The target is the DUF4224 domain-containing protein from Betaproteobacteria, and the binder is a nanobody, numbered sequentially along its chain.

Target sequence: MSSIRINKEELIELTGKQQTSAQVKWFKQHLNINIACDAKGPILNHAIYSELLKKQYGLIPEAPNAVKRPQVILRN
Starting nanobody, the first parent sequence: QVQLVESGGGLVQAGGSLRLSCAASGYTSNINMMGWFRQAPGKEREGVAAMQLVLGILLYADSVKGRFTISRDKGKNTVYLQMDSLKPEDTATYYCAAAKIPGTGRGDAQWGQGTQVTVSS

The two are predicted to dock like this:
Amino acid sequence: MSSIRINKEELIELTGKQQTSAQVKWFKQHLNINIACDAKGPILNHAIYSELLKKQYGLIPEAPNAVKRPQVILRN
Amino acid sequence: QVQLVESGGGLVQAGGSLRLSCAASGYTSNINMMGWFRQAPGKEREGVAAMQLVLGILLYADSVKGRFTISRDKGKNTVYLQMDSLKPEDTATYYCAAAKIPGTGRGDAQWGQGTQVTVSS
């Protein structure tokens, strides 16, 4: 039920970045997500990451009402 | 700079099984994802199954979950797709894909030439 947090060593290997700020930038650049951090770095668990990958790899059907739009919407 | 070679396609009756292989060669050191897409005539290419190689995460489209299994050789950049309980709707050209960055739809993904899978009733 609960998901295991992706740890520091895994984050380094996954992103190729040692610094937390660089890891956050990497996730924004490549996955278009804003990752929150704590003292251990980016807060991300395996379950959430798996869902992001399924969407990025095209394993989840698009929503029925998807519409072509300019990608200029910024989210906080 | 990565070459992908698929094999294992063929003709099989509904309910049968096939095992696809995809071997990666060349500059493979930064491959982050390997997986399988398929495309039937008149349809868009769709994702089937994938493995995130750093964390060993396995991903499946809902339509194949429980019937298909993705796996890899230890120490090699070869992935397999075991396809069981095949249905006519699984008929498609199956493509192996490899990417350094997680995500689809980017032009830097490498694709194999495809292998035909045909499932007859």
């Amino acid at each position: 039920m609960s998901s295991i947090r992706i740890n520091k060593e895994e984050l380094i290997e996954l992103t190729g970045k040692q610094q937390t700020s660089a890891q956050v930038k990497w996730f924004k650049q490549h996955l278009n997500i804003n990752i929150a951090c704590d003292a251990k770095g980016p807060i991300l668990n395996h379950a959430i990451y798996s869902e992001l990958l399924k969407k990025q790899y095209g394993l989840i059907p698009e929503a029925p009402n998807a519409v072509k739009r300019p990608q200029v919407i910024l989210r906080n | 700079q990565v070459q992908l070679v698929e094999s294992g396609g063929g003709l099989v009756q509904a309910g049968g099984s096939l095992r696809l292989s995809c071997a990666a060669s060349g500059y493979t050191s930064n491959i982050n994802m390997m997986g399988w897409f398929r495309q039937a005539p008149g349809k868009e290419r769709e994702g089937v199954a994938a493995m995130q190689l750093v964390l060993g995460i396995l991903l499946y489209a809902d339509s194949v979950k429980g019937r298909f299994t993705i796996s890899r050789d230890k120490g090699k950049n070869t992935v397999y797709l075991q396809m069981d309980s095949l249905k006519p709707e699984d008929t498609a050209t199956y493509y192996c894909a490899a990417a350094k960055i997680p995500g689809t739809g980017r032009g830097d993904a490498q694709w194999g030439q495809g292998t035909q899978v045909t499932v007859s009733s």

Structures and outcomes alike are computed: each effect is read from a predicted complex and judged at its binding interface, not measured, so real binding remains unknown.

My supervisor asked me to check this, so I would be grateful for your help: is the L55I, T104P version of the nanobody a better binder than the parent sequence?

Result: No, it is predicted to be a poorer binder, and the parent sequence stays as it is. In the parent, Leu55 in CDR2 packs against the target's Ile6, Glu10, His46 and Tyr49, and Thr104 in CDR3 packs against the target's Tyr57. The model settles on no reliable pose for the double mutant, so its new contacts can't be read. Leucine to isoleucine is a gentle change and proline a stiffer one, but nothing here shows which mutation is responsible.

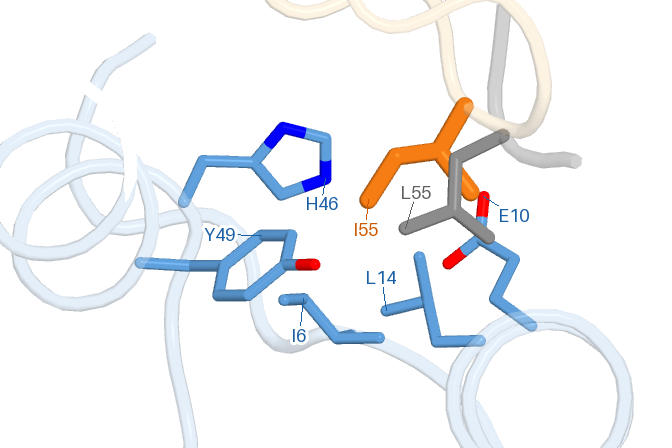
Close-up of L55I, with the old side chain in gray, the new one in orange and target residues including Ile6, Glu10, His46 and Tyr49 in blue. Dashes in these pictures mark polar contacts in a single prediction; the text counts only contacts that most of the models share.

Can you please tell me, is the Q52Y, L59Y, I101T variant predicted to be better, worse, or the same as the parent sequence for binding the target?

Result: Far worse, so the parent sequence is kept. In the parent, two CDR2 residues meet the target's helices: Gln52 packs on Leu53, and Leu59 packs on Ser50, Leu53, Lys54 and the target's own Leu59. In CDR3, Ile101 packs on the target's His30. The mutant's pose is too uncertain to show what replaces these contacts. Two bulky aromatic rings and a smaller, more polar threonine may fit poorly where the parent packs closely, though the three effects can't be separated.

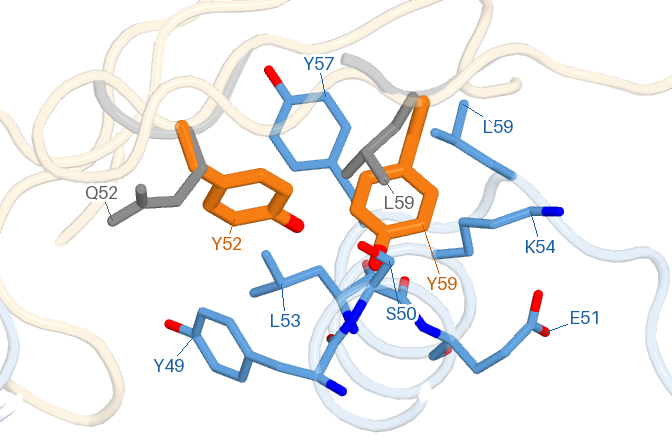
Close-up of L59Y and Q52Y, laid onto the earlier design's pose, near target residues Tyr49, Leu53, Lys54 and Leu59.

Is predicted binding impaired by L55R?

Result: Yes, impaired, and by a wide margin; the parent sequence is unchanged. This mutation stands alone, so the loss belongs to it. Leu55 sits in CDR2 and packs on the target's Ile6, Glu10, His46 and Tyr49. No trustworthy pose emerges for Arg55. The likely reason is that a long, charged side chain replaces a greasy one in a site that offers packing; the opposite charge of the target's Glu10 doesn't appear to make up for that.

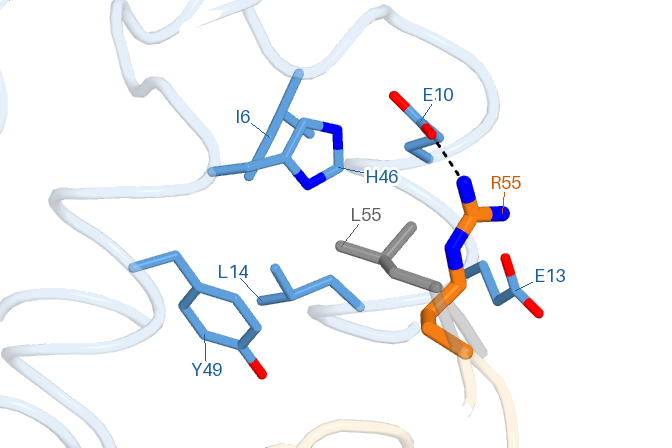
Close-up of L55R, with target residues Ile6, Glu10, His46 and Tyr49.

Could you help me check another design: is the I57G, G103L, T104S version expected to be a better binder than the parent sequence?

Result: No, it is predicted to be a poorer one, and the parent sequence carries on. Ile57 in CDR2 packs on the target's Tyr49. In CDR3, Gly103 only grazes the target's Gln56 and Tyr57, while Thr104 packs on Tyr57. The mutant's contacts can't be read with confidence. Glycine has no side chain to cover Tyr49, which may contribute, but the two CDR3 mutations could matter as well.

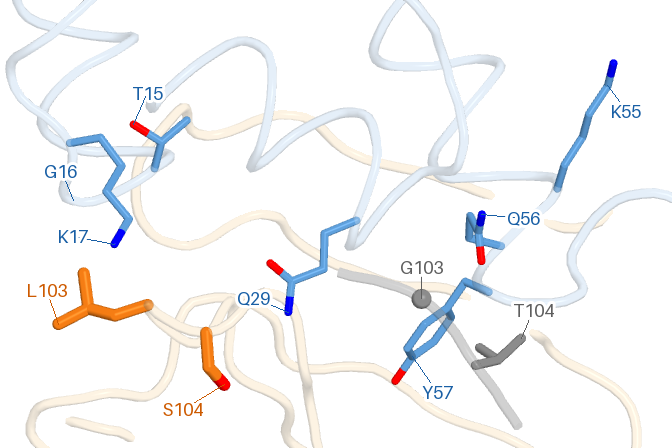
Close-up of G103L and T104S, laid onto the earlier design's pose, near target residues Gln56 and Tyr57.

Is the L55K, G103A, T104V variant predicted to be better, worse, or the same as the parent sequence?

Result: Worse, and the parent sequence stays. Leu55 again gives up its place against the target's Ile6, Glu10, His46 and Tyr49, this time to lysine, while Gly103 and Thr104 change beside the target's Tyr57. The model offers no dependable pose. As with arginine, a charged side chain at 55 probably suits this packing site badly, but here two CDR3 mutations share the responsibility.

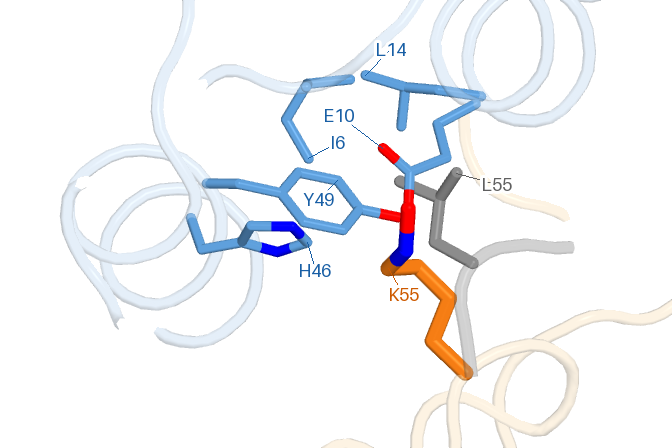
Close-up of L55K, with target residues Ile6, Glu10, His46 and Tyr49.

Is predicted binding impaired by Q52E, G103N and T104L together?

Result: No, it is preserved: the design comes out about level with the parent sequence, which is therefore kept. This time the contacts are legible. Glu52 in CDR2 packs on the target's Tyr49 as well as Leu53, where Gln52 packed on Leu53 alone. In CDR3, Asn103 hydrogen-bonds to the target's Gln56, and Leu104 still packs on Tyr57 while its backbone hydrogen-bonds to that residue. Elsewhere, the binder's Leu59 loses its packing on the target's Ser50. The added contacts bring no predicted net gain, and the contact list doesn't explain why.

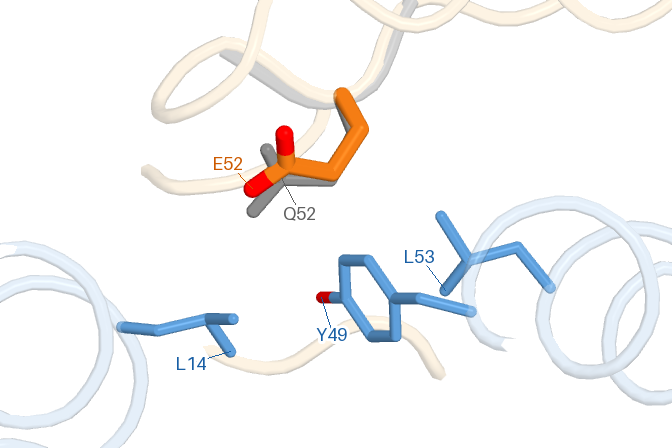
Close-up of Q52E, with target residues Leu14, Tyr49 and Leu53.

I've been asked to look at this one too: is the L55N, I57L, R106Y version predicted to be a better binder than the parent sequence?

Result: No, a poorer one, and the parent sequence remains. Leu55 and Ile57, both in CDR2, pack on the target's Tyr49, and Leu55 also covers Ile6, Glu10 and His46. Arg106 in CDR3 has no steady contact to lose. The mutant's pose is unclear. Asparagine is smaller and more polar than leucine, so weaker packing at 55 is a reasonable suspicion, though not one this trio can isolate.

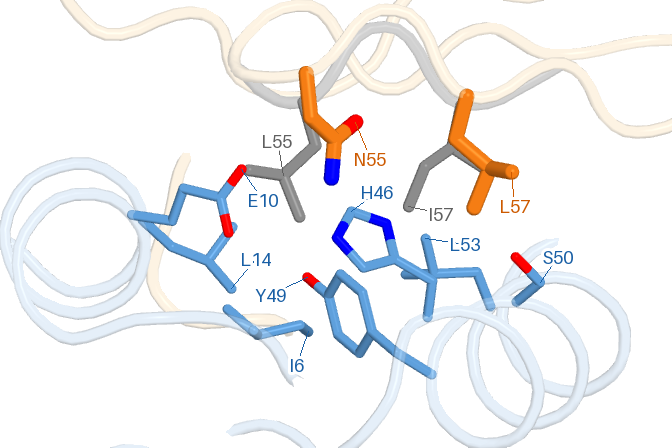
Close-up of L55N and I57L, laid onto the earlier design's pose, near target residues Ile6, Glu10, His46 and Tyr49.

Can you please tell me, is the I57V, L59G variant predicted to be better, worse, or the same as the parent sequence?

Result: Far worse, so the parent sequence holds. Ile57 packs on the target's Tyr49, and Leu59 on the target's Ser50, Leu53, Lys54 and Leu59. No firm pose is available for the mutant. Both mutations shrink a greasy side chain in CDR2, and glycine removes it entirely, so lost packing is the plausible cause; how the blame divides is unknown.

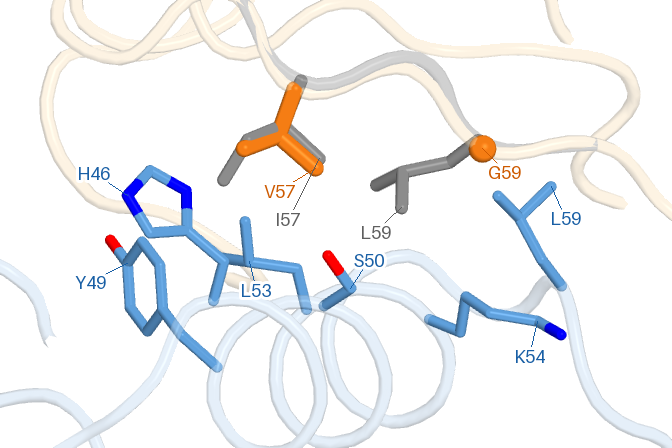
Close-up of L59G and I57V, laid onto the earlier design's pose, near target residues Tyr49, Ser50, Leu53 and Leu59.

Is predicted binding impaired by N32L, Q52E and T104P together?

Result: Not at all; it is enhanced, and this triple mutant becomes the new parent sequence. Glu52 now hydrogen-bonds to the target's Tyr49 and packs on it, while keeping Leu53. In CDR1, Leu32 lightly touches the target's Leu14 and Tyr49, where Asn32 brushed Leu14 only. Pro104 loses the steady contact that Thr104 had with Tyr57. The polar contact gained by Glu52 may help, but the gain belongs to the set, not to any one member.

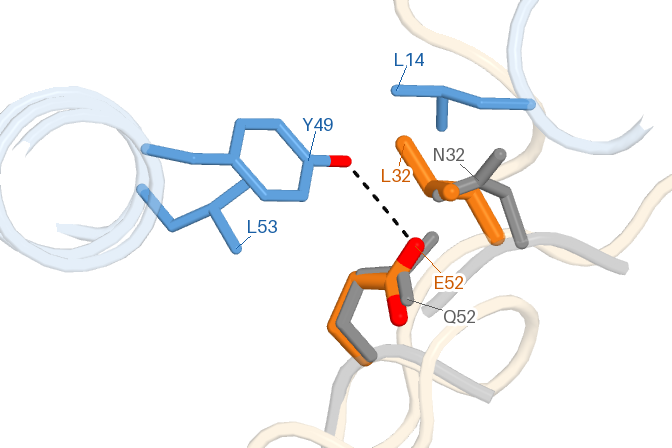
Close-up of Q52E and N32L, with target residues Leu14, Tyr49 and Leu53.

Would you check whether the L55I version is predicted to be a better binder than the new parent sequence?

Result: Yes, it is the better binder by prediction, and it becomes the parent sequence. Ile55 packs on the target's Ile6, Glu10, His46 and Tyr49; in this parent, Leu55 missed His46. The whole pose also shifts. The binder's Leu58 gains a backbone-to-backbone hydrogen bond with the target's Glu62, and Leu59 trades Lys54 for Ile60 and Pro61. Isoleucine stays greasy while changing shape, which probably suits this pose. The first design paired the same mutation with T104P and lost, so the surrounding sequence seems to matter.

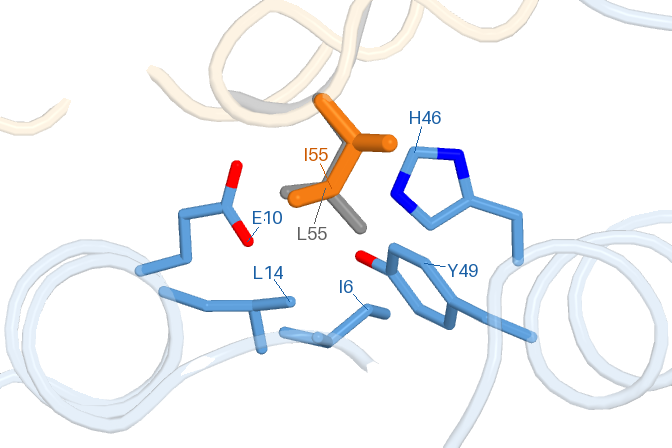
Close-up of L55I, with the old binder laid onto the new pose, near target residues Ile6, Glu10, His46 and Tyr49.

Is the L32Y variant predicted to be better, worse, or the same as the parent sequence?

Result: Worse, and the parent sequence stays. Leu32 packs on the target's Leu14 and Trp26. Tyr32 keeps Leu14, and its side chain hydrogen-bonds to that residue's backbone, but Trp26 is lost. The pose moves too: Leu59 gains Ser50 and Lys54 but drops Pro61, and the backbone hydrogen bonds from the binder's Leu58 to Glu62 and Tyr60 to Ile60 disappear. One new polar contact probably doesn't repay those losses.

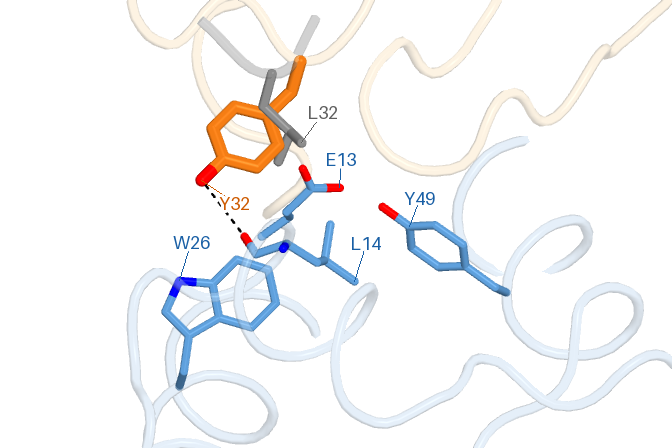
Close-up of L32Y, with target residues Glu13, Leu14, Trp26 and Tyr49.

Is predicted binding impaired by L32Y, I55M and I57T together?

Result: Yes, severely, so the parent sequence is retained. Tyr32 now hydrogen-bonds to the target's Tyr49 and packs on Leu53, leaving Leu14 and Trp26. Met55 gains Leu14 but loses Glu10 and His46. Thr57 keeps Ser50 and Leu53 but loses Tyr49. In the shifted pose, Leu59 gives up Ile60 and Pro61 for Lys54, and Leu58 loses its backbone bond with Glu62. Thr57 is smaller and more polar than isoleucine, which may weaken packing, but the three mutations can't be told apart.

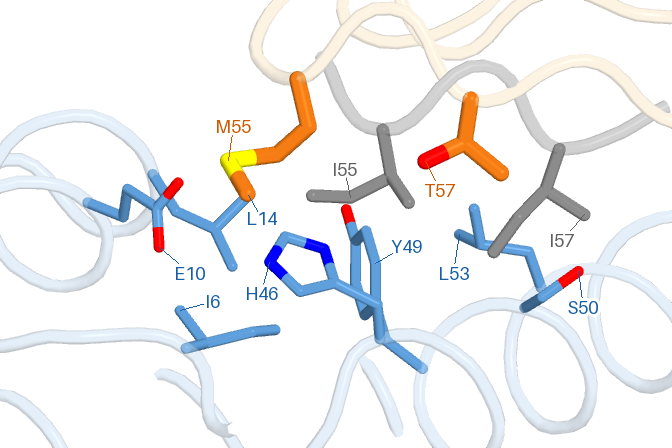
Close-up of I55M and I57T, with target residues Ile6, Glu10, His46, Tyr49 and Leu53.

Here is another I would be grateful for help with: is the M34V, G103N version predicted to be a better binder than the parent sequence?

Result: Yes, it is the better one, and it becomes the parent sequence. Residue 34, in CDR1, has no steady target contact as methionine or as valine. Asn103 in CDR3 lightly touches the target's His30, Gln56 and Tyr57, adding His30 to what Gly103 reached. Nearby, Ala50 gains packing on Tyr57, Val54 on Glu10, and Pro102 on His30. These small additions fit the gain, but they don't reveal which mutation brings it.

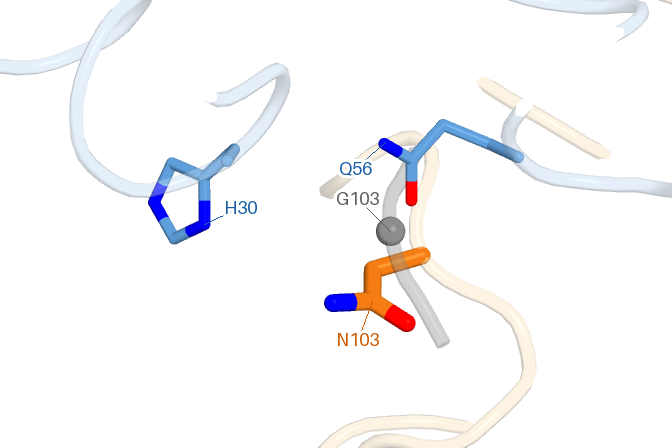
Close-up of G103N, with target residues His30 and Gln56.

Can you please tell me, is the L59P variant predicted to be better, worse, or the same as the parent sequence?

Result: Far worse, and the parent sequence is kept. Leu59 in CDR2 packs on the target's Leu53, Leu59, Ile60 and Pro61. Pro59 keeps only Leu59 and picks up Lys54. The pose shifts, and the backbone hydrogen bonds from the binder's Leu58 to Glu62 and Tyr60 to Ile60 are lost. A rigid proline, with less greasy surface than leucine, probably disturbs this strand-like pairing.

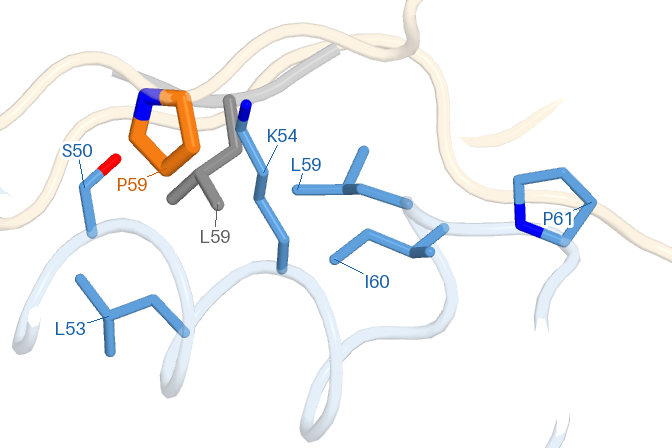
Close-up of L59P, with target residues Leu53, Lys54, Leu59, Ile60 and Pro61.

Is predicted binding impaired by L59P and I101V together?

Result: Yes, by a large margin, and the parent sequence stands. Pro59 packs on the target's Leu53, Lys54 and Leu59, but no longer on Ile60 or Pro61. Val101 in CDR3 still packs on His30, and its backbone hydrogen-bonds to Tyr57. The binder's Asp62 also gains a salt bridge with Lys54. Against this, Glu52 loses its hydrogen bond to Tyr49, and Leu58 loses both its backbone bond and its packing with Glu62. The gains apparently don't offset the damage around 59.

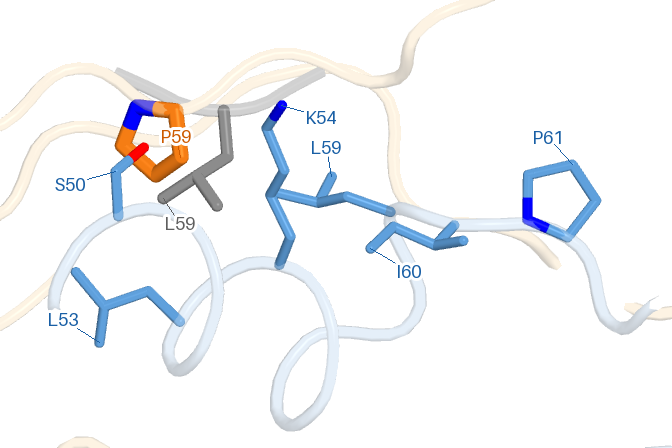
Close-up of L59P in the design that also carries I101V, with target residues Leu53, Lys54, Leu59, Ile60 and Pro61.

Is the L59P, A99S version predicted to be a better binder than the parent sequence?

Result: No, it is a poorer binder by prediction, and the parent sequence is unchanged. Pro59 packs only on the target's Lys54 and Leu59. Ser99 in CDR3 just brushes Tyr57, where Ala99 had no steady contact. Ile57 gains His46 and Ala61 gains the target's Leu59, but the binder's Lys65 now sits near the target's Lys54, like charge facing like. Glu52's bond to Tyr49, Val54's packing on Glu10 and Leu58's backbone bond to Glu62 all go. Lost packing at 59 is again the likely main cost.

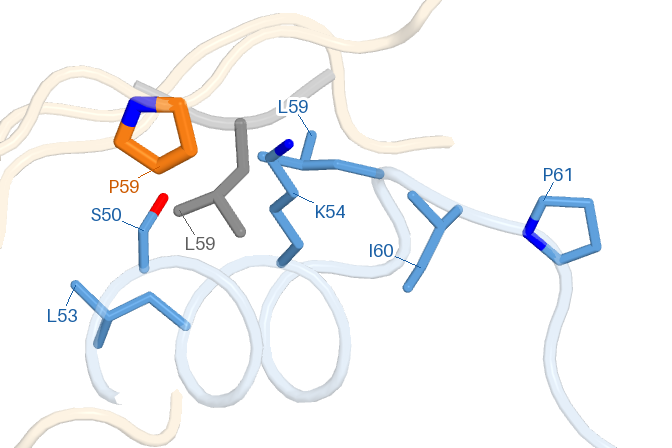
Close-up of L59P in the design that also carries A99S, with target residues Leu53, Lys54, Leu59, Ile60 and Pro61.

Is the S29G, L59P, I101V variant predicted to be better, worse, or the same as the parent sequence?

Result: Far worse, so the parent sequence remains. Residue 29 in CDR1 has no steady target contact before or after. Val101 keeps His30, while Pro59 exchanges the target's Ile60 and Pro61 for Lys54. In the shifted pose, Ile57 gains His46 and Pro102 gains Leu53, but the bonds from Glu52 to Tyr49 and Leu58 to Glu62 vanish, as does Val54's packing on Glu10. The loss probably follows from proline at 59, as when that mutation stands alone.

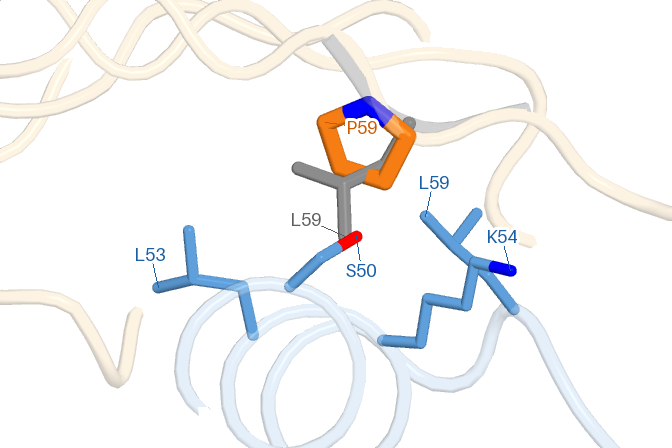
Close-up of L59P in the design that also carries S29G and I101V, with the old binder laid onto the new pose, near target residues Ser50, Leu53, Lys54 and Leu59.

The best design overall is therefore the M34V, G103N version, which carries N32L, M34V, Q52E, L55I, G103N and T104P relative to the starting nanobody. It is predicted to be far better than that start, with a confidently modelled interface.

Final design: QVQLVESGGGLVQAGGSLRLSCAASGYTSNILMVGWFRQAPGKEREGVAAMELVIGILLYADSVKGRFTISRDKGKNTVYLQMDSLKPEDTATYYCAAAKIPNPGRGDAQWGQGTQVTVSS

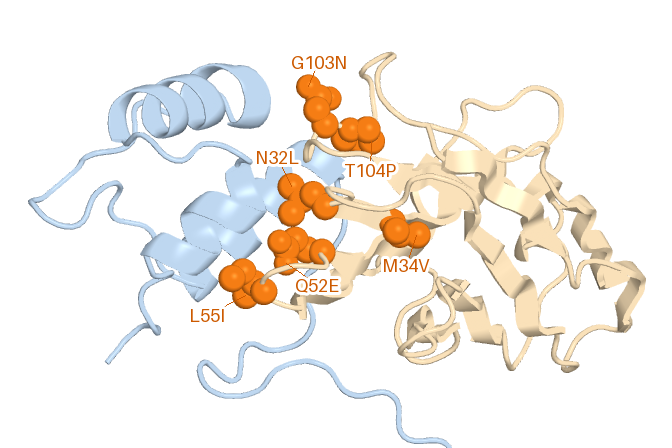
The whole final complex, with the target in pale blue, the binder in pale orange and the side chains that differ from the start as orange spheres.

What does this target want from a binder? The predictions favor a greasy CDR2 surface against its helices. At 55, isoleucine beats leucine in the improved background, and arginine alone is strongly disfavored; lysine, asparagine and methionine appear only in losing combinations. At 57, isoleucine covers Tyr49, Ser50 and Leu53, and no set replacing it wins. At 59, keep leucine: proline fails alone and in company, and tyrosine and glycine fail within sets. Leucine here accompanies the backbone pairing of the binder's Leu58 and Tyr60 with the target's Glu62 and Ile60.

At 32, leucine against Leu14 and Trp26 is favored over tyrosine. At 52, glutamate can hydrogen-bond to Tyr49, though its benefit is never isolated. In CDR3, Ile101 and Pro102 meet His30, with Pro102 also reaching Trp26 and Leu31. Asparagine at 103 and proline at 104 belong to the best design, but their separate contributions are unresolved. Met33, Ala50 and Val54 make useful-looking contacts and are never varied, so keeping them is the cautious choice. Above all, avoid charge at 55 and proline at 59, and don't count on a new polar contact to repay lost packing.